The starting design was a 124-residue nanobody (VHH), modelled with all three CDR loops and a little of its framework against a mostly helical face of the target, a DUF982 domain-containing protein.

Target sequence: MENGPDKGFQQPVVISLDQGGEPIAVRNTRQATDLLLTQWPARRGPRHRDAVDACLKVLDGHRSTVDARNAFIEAAEEAGILVGESAH

Starting nanobody: QVQLVESGGGLVQTGDSLRLSCAASGRTSSILLLGWFRQAPGKERELVAAIYRKIGITYYADFAKGRFTISRDNAKNMLYLRMSSLKPEDTAVYYCAAIARGERGPADDFFDYWGQGTQVTVSS

Co-folded model of the target and the binder:
């Protein structure tokens, strides 16, 4: 499910980058990549790099946005910042 | 494998501009993402900017937005960082880095390849 150059997610993923911060609805692969590269919590595990790899491959045209979204969810769970992955 | 070599650092004054260069060699066609990081004394290394090699999508840290421009020249295998309106807090060692297809760097870094760094010093 490709949505132009930003590579839209079929459903948003909601994260919170810090305690008490406003939730962020992550709607596409480019937005996800920006967060992973520039805003992610300092301690990073293997799911963070998996998500970076998946998002880059979607932008390269070699993976589906479903794969990138799933990898992003796992990275957010690893970082303890996942709020929701609801279809709504 | 990829080799990265930075150049262009130096001593400049507050308000000056400076352009850093990074020459990539080796299996450069495998590079997905190129980036600049910096590390000031006593601080952790932080991303400055990154560029997706193939189509040029860019990402910037907040402190870099509006002042720094990342670019690349795929034909010459060069990565650039143009820094303007420099401030003393921009003083750091600047590193070129790359993520390559099918590669995995050390477990505690998410970029696979790193240059040796170039010093930028901004005096007040």

The binder's Leu32, Leu33, Leu47, Ile99 and Phe110 gathered around the target's Leu37 and Leu56, while CDR2 lay along the target helix bearing Arg30, Thr33 and Asp34. Charged side chains from CDR2 and CDR3 reached the target's Arg49, Asp50 and Asp60. All structures and changes in binding described here were predicted, not measured.

Round 1 changed Asp112 to Ala in CDR3, where the aspartate had formed a salt bridge with the target's Arg49. The substitution was predicted to be unfavorable for binding. The variant could not be placed reliably on the target, plausibly because a methyl group cannot pair with arginine's positive charge.

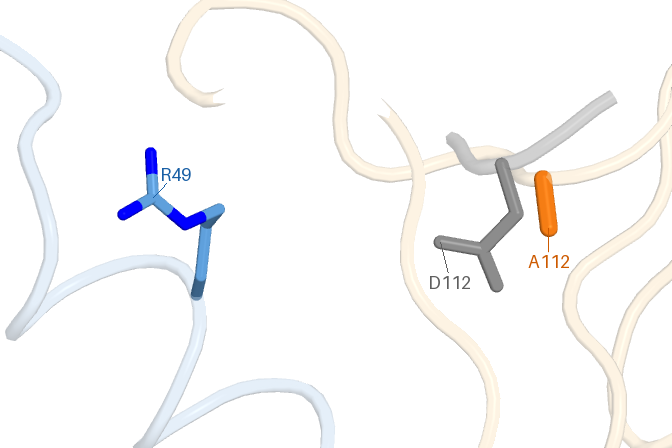
Asp112 to Ala beside the target's Arg49, with the old side chain in gray, the new one in orange and the target in blue. Each close-up shows one of several predicted models, with close polar atoms joined by dashes; the discussion ignores those that don't recur across predictions.

Round 2 changed Tyr59 to Asp in CDR2, removing a ring that lay against the target's Thr33, Asp34 and Leu37. In the prediction, this variant performed worse than the starting design. Its position was uncertain, but a carboxylate so near the target's Asp34 may have been repelled.

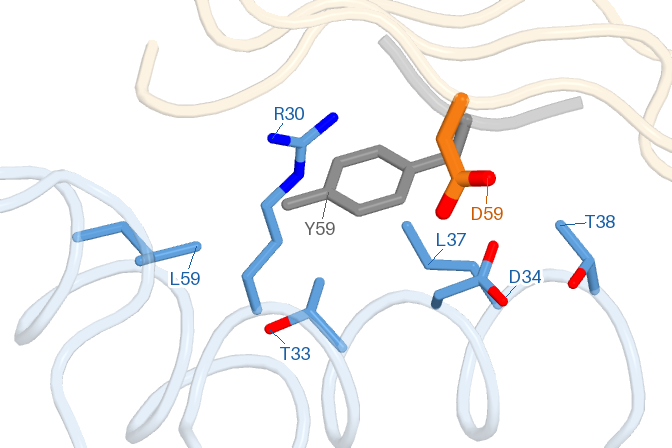
Tyr59 to Asp, with the target's Thr33, Asp34, Leu37 and their neighbors.

Round 3 changed Asp112 to Asn, offering the target's Arg49 an amide in place of an acid. With this substitution present, the binder's hold was expected to loosen sharply. No dependable binding arrangement emerged. Asparagine has nearly the shape of aspartate, which suggested that the charge was what mattered.

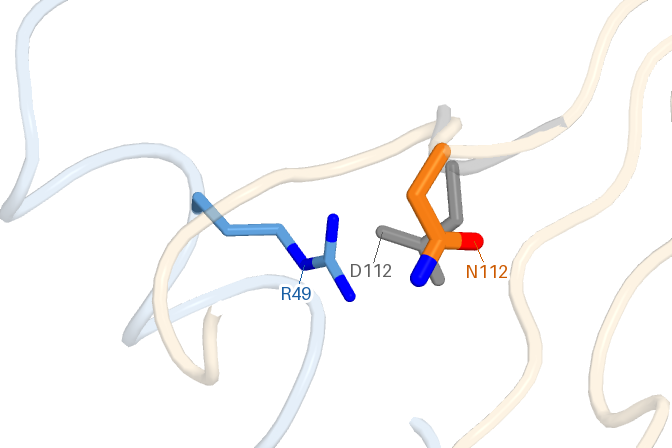
Asp112 to Asn near the target's Arg49, with the variant laid onto the earlier design's pose.

Round 4 changed Thr58 to Ala in CDR2, where the threonine only grazed the target's Arg30. The substitution was computed to be favorable for binding, and the variant became the current lead. Ala58 made no lasting contact with the target. Elsewhere, the binder's Asp62 gained a hydrogen bond to the target's Gln39, and the binder's Phe110 stopped packing against the target's Arg49. The benefit was probably indirect, arising from how the loop settled.

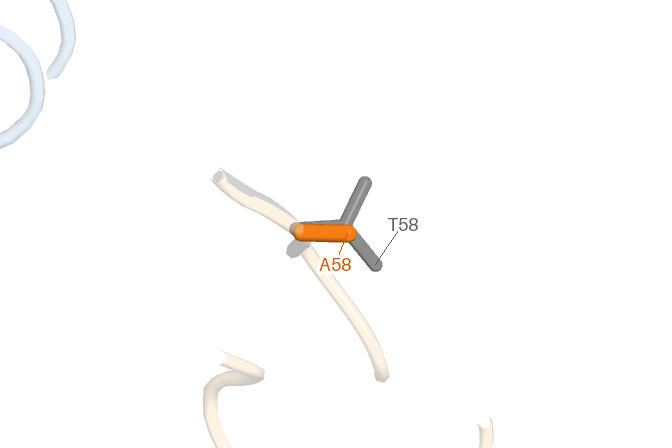
Thr58 to Ala, with no target residue near enough to draw.

Round 5 changed Asp112 to Gly in the new lead, deleting the side chain that paired with the target's Arg49. As modelled, the variant performed far worse than the current lead and had no well-defined pose. Besides giving up the charge, glycine may have made CDR3 more flexible.

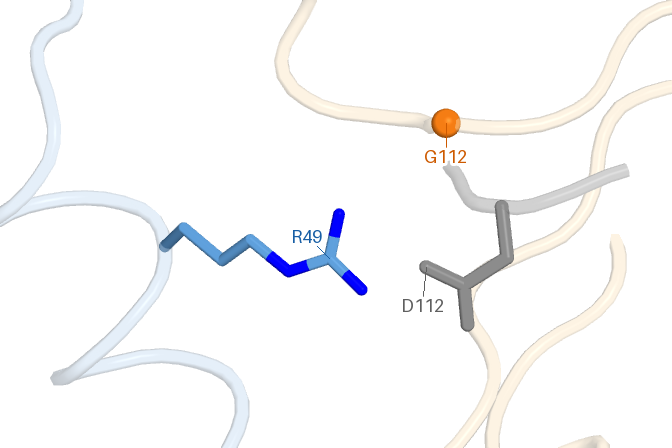
Asp112 to Gly beside the target's Arg49.

Round 6 repeated Asp112 to Ala, again replacing the partner of the target's Arg49, but now with Ala58 in the binder. Given this substitution, the predicted hold loosened greatly. The placement was once more unreliable, so Ala58 apparently could not make up for the salt bridge.

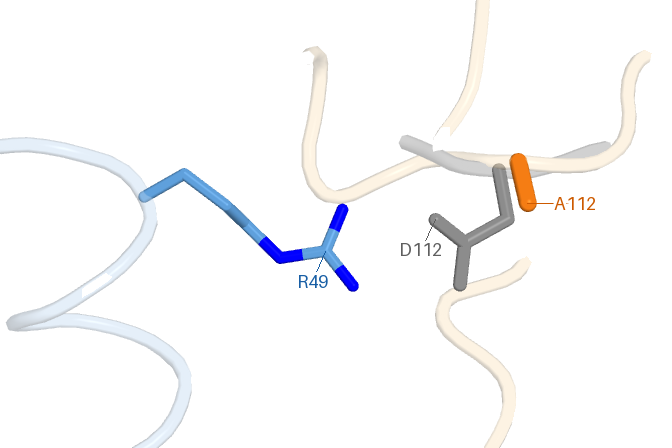
Asp112 to Ala near the target's Arg49, with the variant superposed on the earlier design's pose.

Round 7 changed Leu33 to Tyr in CDR1, where the leucine touched both Leu37 and Leu56 of the target. The substitution was predicted to be strongly unfavorable, and its contacts could not be assigned with confidence. A bulky ring with a polar hydroxyl probably fitted poorly against those two nonpolar side chains.

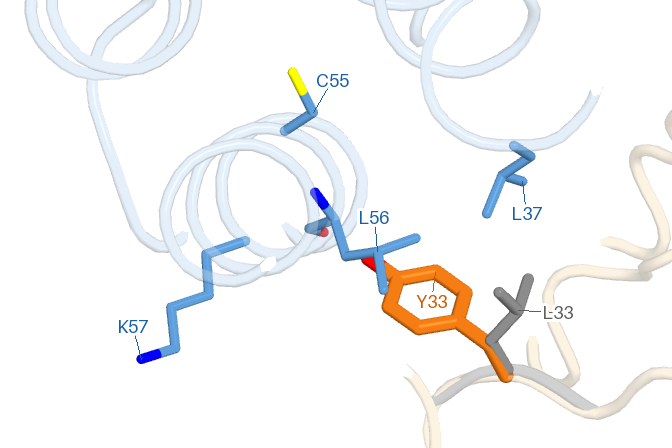
Leu33 to Tyr, laid onto the earlier design's pose, with the target's Leu37, Cys55, Leu56 and Lys57.

Round 8 changed Gly105 to Ala, at a CDR3 position with no consistent target contact. The variant was predicted to perform better than the current lead, and Ala105 was carried forward with Ala58. The alanine did not engage the target either, so contacts did not explain the gain. It may have steadied the loop, since alanine allows fewer backbone conformations than glycine.

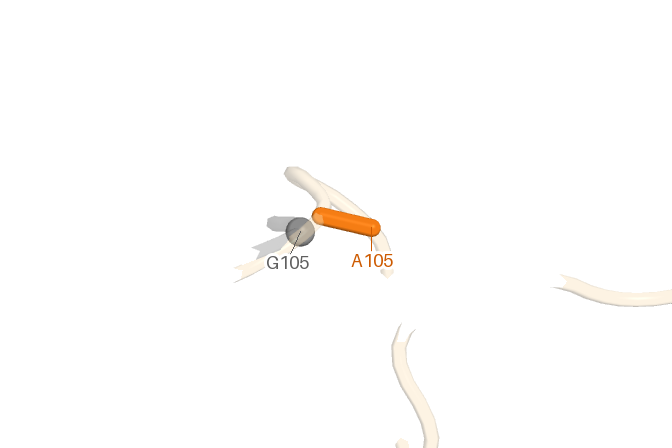
Gly105 to Ala, with no target residue close enough to show.

Round 9 changed Ile55 to Met in CDR2, where the isoleucine had no stable partner on the target. With methionine present, the binder's grip was expected to stay about the same, and the lead kept Ile55. Methionine also found no stable partner, consistent with a tolerant position at the rim of the interface.

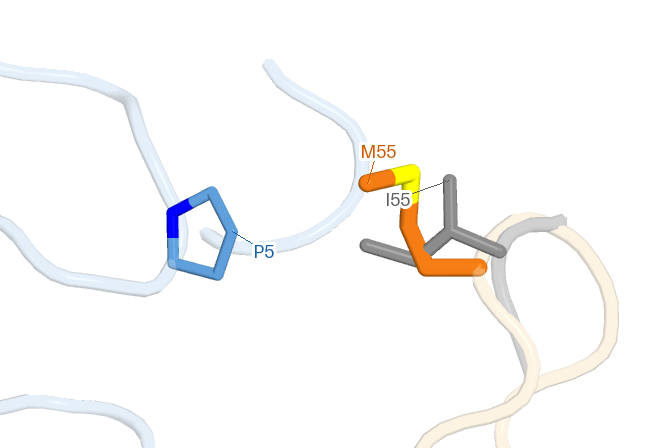
Ile55 to Met near the target's Pro5.

Round 10 changed Leu32 to Tyr in CDR1, replacing a side chain that rested on the target's Leu56. The substitution was computed to be highly unfavorable for binding. No convincing complex resulted, perhaps because the longer, more rigid tyrosine crowded a close fit between two leucines.

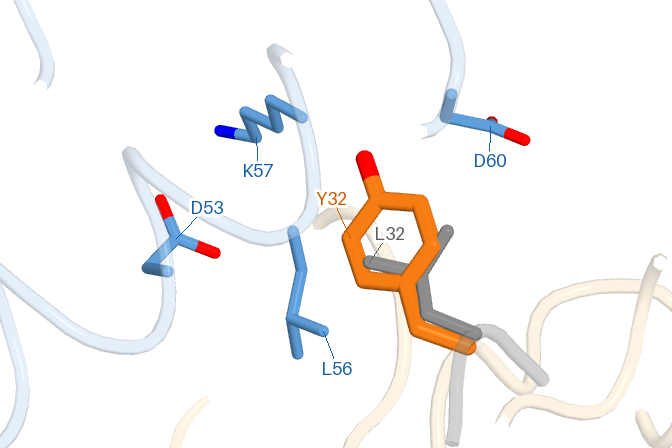
Leu32 to Tyr, with the target's Asp53, Leu56, Lys57 and Asp60.

Round 11 changed Tyr59 to Ser, taking the ring away from the target's Thr33, Asp34 and Leu37. The modelled variant performed on par with the current lead and was not adopted. Ser59 formed a hydrogen bond to the target's Asp34, which may have offset the lost packing. Although round 2 used an earlier design, the comparison suggested that aspartate had suffered more from its charge than from its small size.

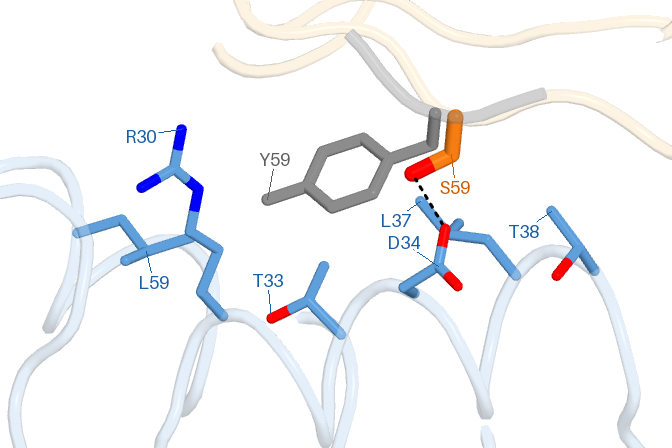
Tyr59 to Ser, with target residues including Thr33, Asp34 and Leu37.

Round 12 changed Leu33 to Phe, at the contact with the target's Leu37 and Leu56. With phenylalanine there, the hold was predicted to loosen markedly, and the binder's orientation was left unresolved. Since this ring has no hydroxyl, aromatic bulk or shape became the likelier explanation for round 7 too.

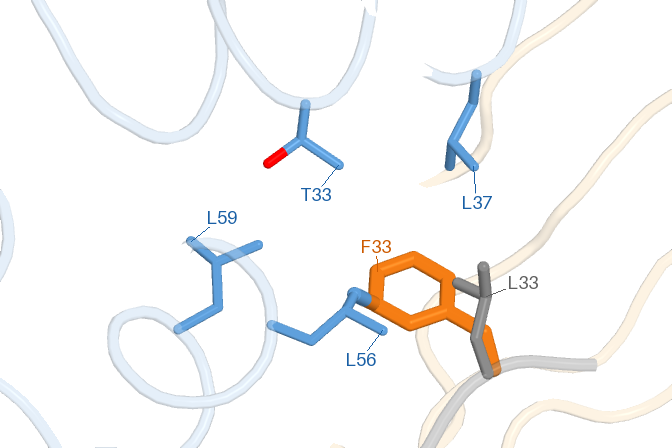
Leu33 to Phe, with the target's Thr33, Leu37, Leu56 and Leu59.

Round 13 changed Asp112 to Tyr, putting a ring where the carboxylate had met the target's Arg49. The substitution was very unfavorable for predicted binding and yielded no trustworthy pose. Aromatic rings can stack against arginine, but that seemed no replacement for a charge pair here.

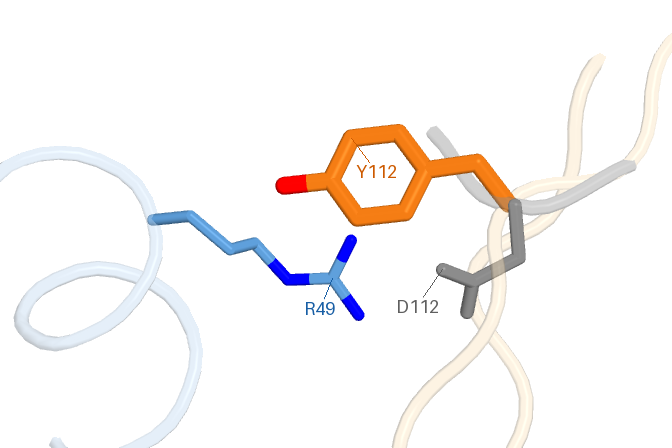
Asp112 to Tyr near the target's Arg49, with the variant overlaid on the earlier design's pose.

Round 14 changed Leu33 to Ala, shortening the side chain that reached the target's Leu37 and Leu56. The variant was computed to perform far worse than the current lead and could not be positioned with certainty. Alanine probably left a gap where the rings had been too bulky, implying a site closely matched to leucine.

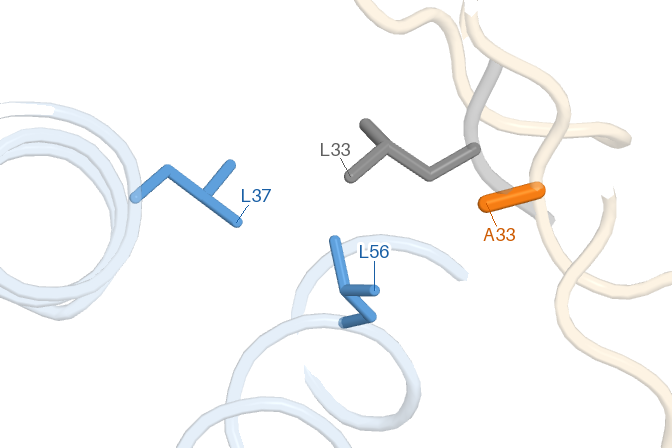
Leu33 to Ala, with the target's Leu37 and Leu56.

Round 15 changed Tyr52 to Thr in CDR2. The tyrosine had pressed against the target's Leu59 and Asp60, hydrogen bonding to both the side chain and the backbone of that aspartate. With threonine present, the hold was predicted to tighten substantially, and the variant became the current lead. Thr52 only brushed the target's Leu56 and Leu59, but the binder's Lys54 and Ile57 gained packing against the target's Asp60 and Leu59, respectively. The binder's Leu47 lost touch with the target's Thr38. The smaller side chain probably let CDR2 settle closer, outweighing the lost hydrogen bonds.

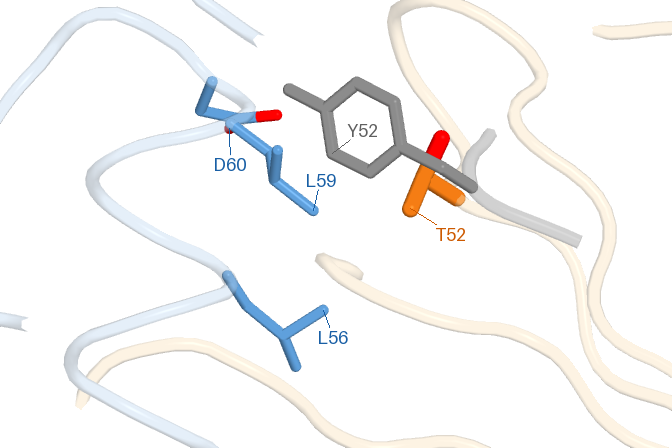
Tyr52 to Thr, with the target's Leu56, Leu59 and Asp60.

Round 16 changed Asp112 to Leu in that lead, exchanging the acidic partner of the target's Arg49 for a nonpolar side chain. The substitution was predicted to be strongly unfavorable for binding. The binder shifted, and Leu112 lay against the target's Asp60. The target's Arg49 also lost its packing with the binder's Ile99 and Arg104 and a backbone hydrogen bond with the binder's Glu103. The salt bridge therefore seemed to keep much of CDR3 in place.

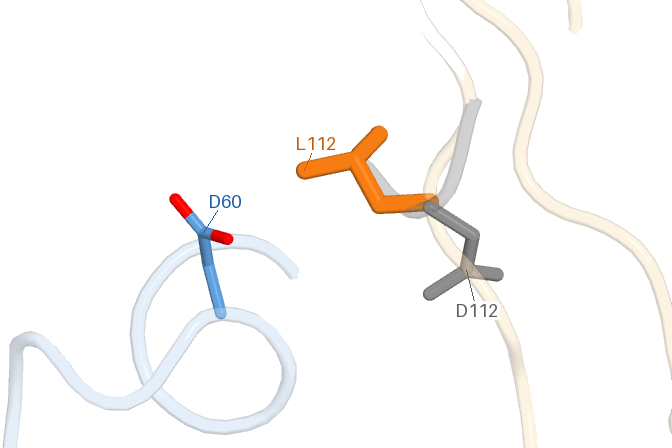
Asp112 to Leu near the target's Asp60, with the old binder laid onto the new pose.

The best design overall came from round 15 and combined Tyr52 to Thr, Thr58 to Ala and Gly105 to Ala. It was predicted to bind far better than the starting design, and its interface was modelled with confidence.

Final nanobody: QVQLVESGGGLVQTGDSLRLSCAASGRTSSILLLGWFRQAPGKERELVAAITRKIGIAYYADFAKGRFTISRDNAKNMLYLRMSSLKPEDTAVYYCAAIARGERAPADDFFDYWGQGTQVTVSS

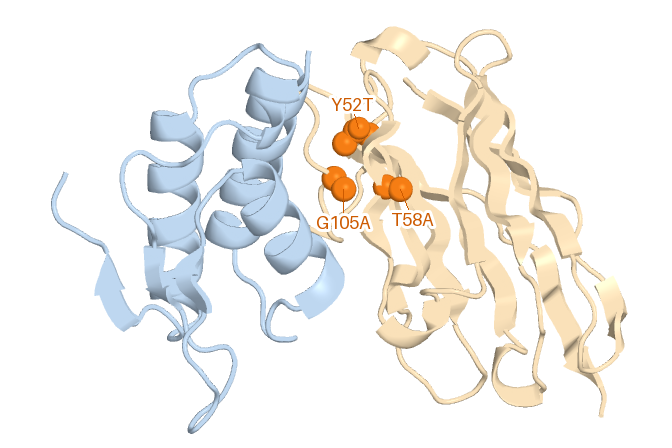
The whole final complex, with the target in pale blue, the binder in pale orange and the substituted Thr52, Ala58 and Ala105 side chains as orange spheres.

Taken together, the predictions favored a binder that met the target's Arg49 with a negative charge and covered its Leu37 and Leu56 with closely fitting aliphatic side chains. That meant aspartate at binder position 112, where Ala, Asn, Gly, Tyr and Leu all fared worse, and leucine at positions 32 and 33. The binder's Leu47, Ile99 and Phe110 completed the nonpolar contact, though they were never varied.

In CDR2, the predictions preferred compact threonine to tyrosine at position 52, accepted tyrosine or serine at 59, and did not distinguish isoleucine from methionine at 55. They also favored alanine at 58 and at 105 in CDR3, apparently through effects on the loops themselves. What they argued against was removing the charge at binder position 112, putting a ring at 32 or 33, shrinking 33 to alanine, or placing an acid at 59 beside the target's Asp34.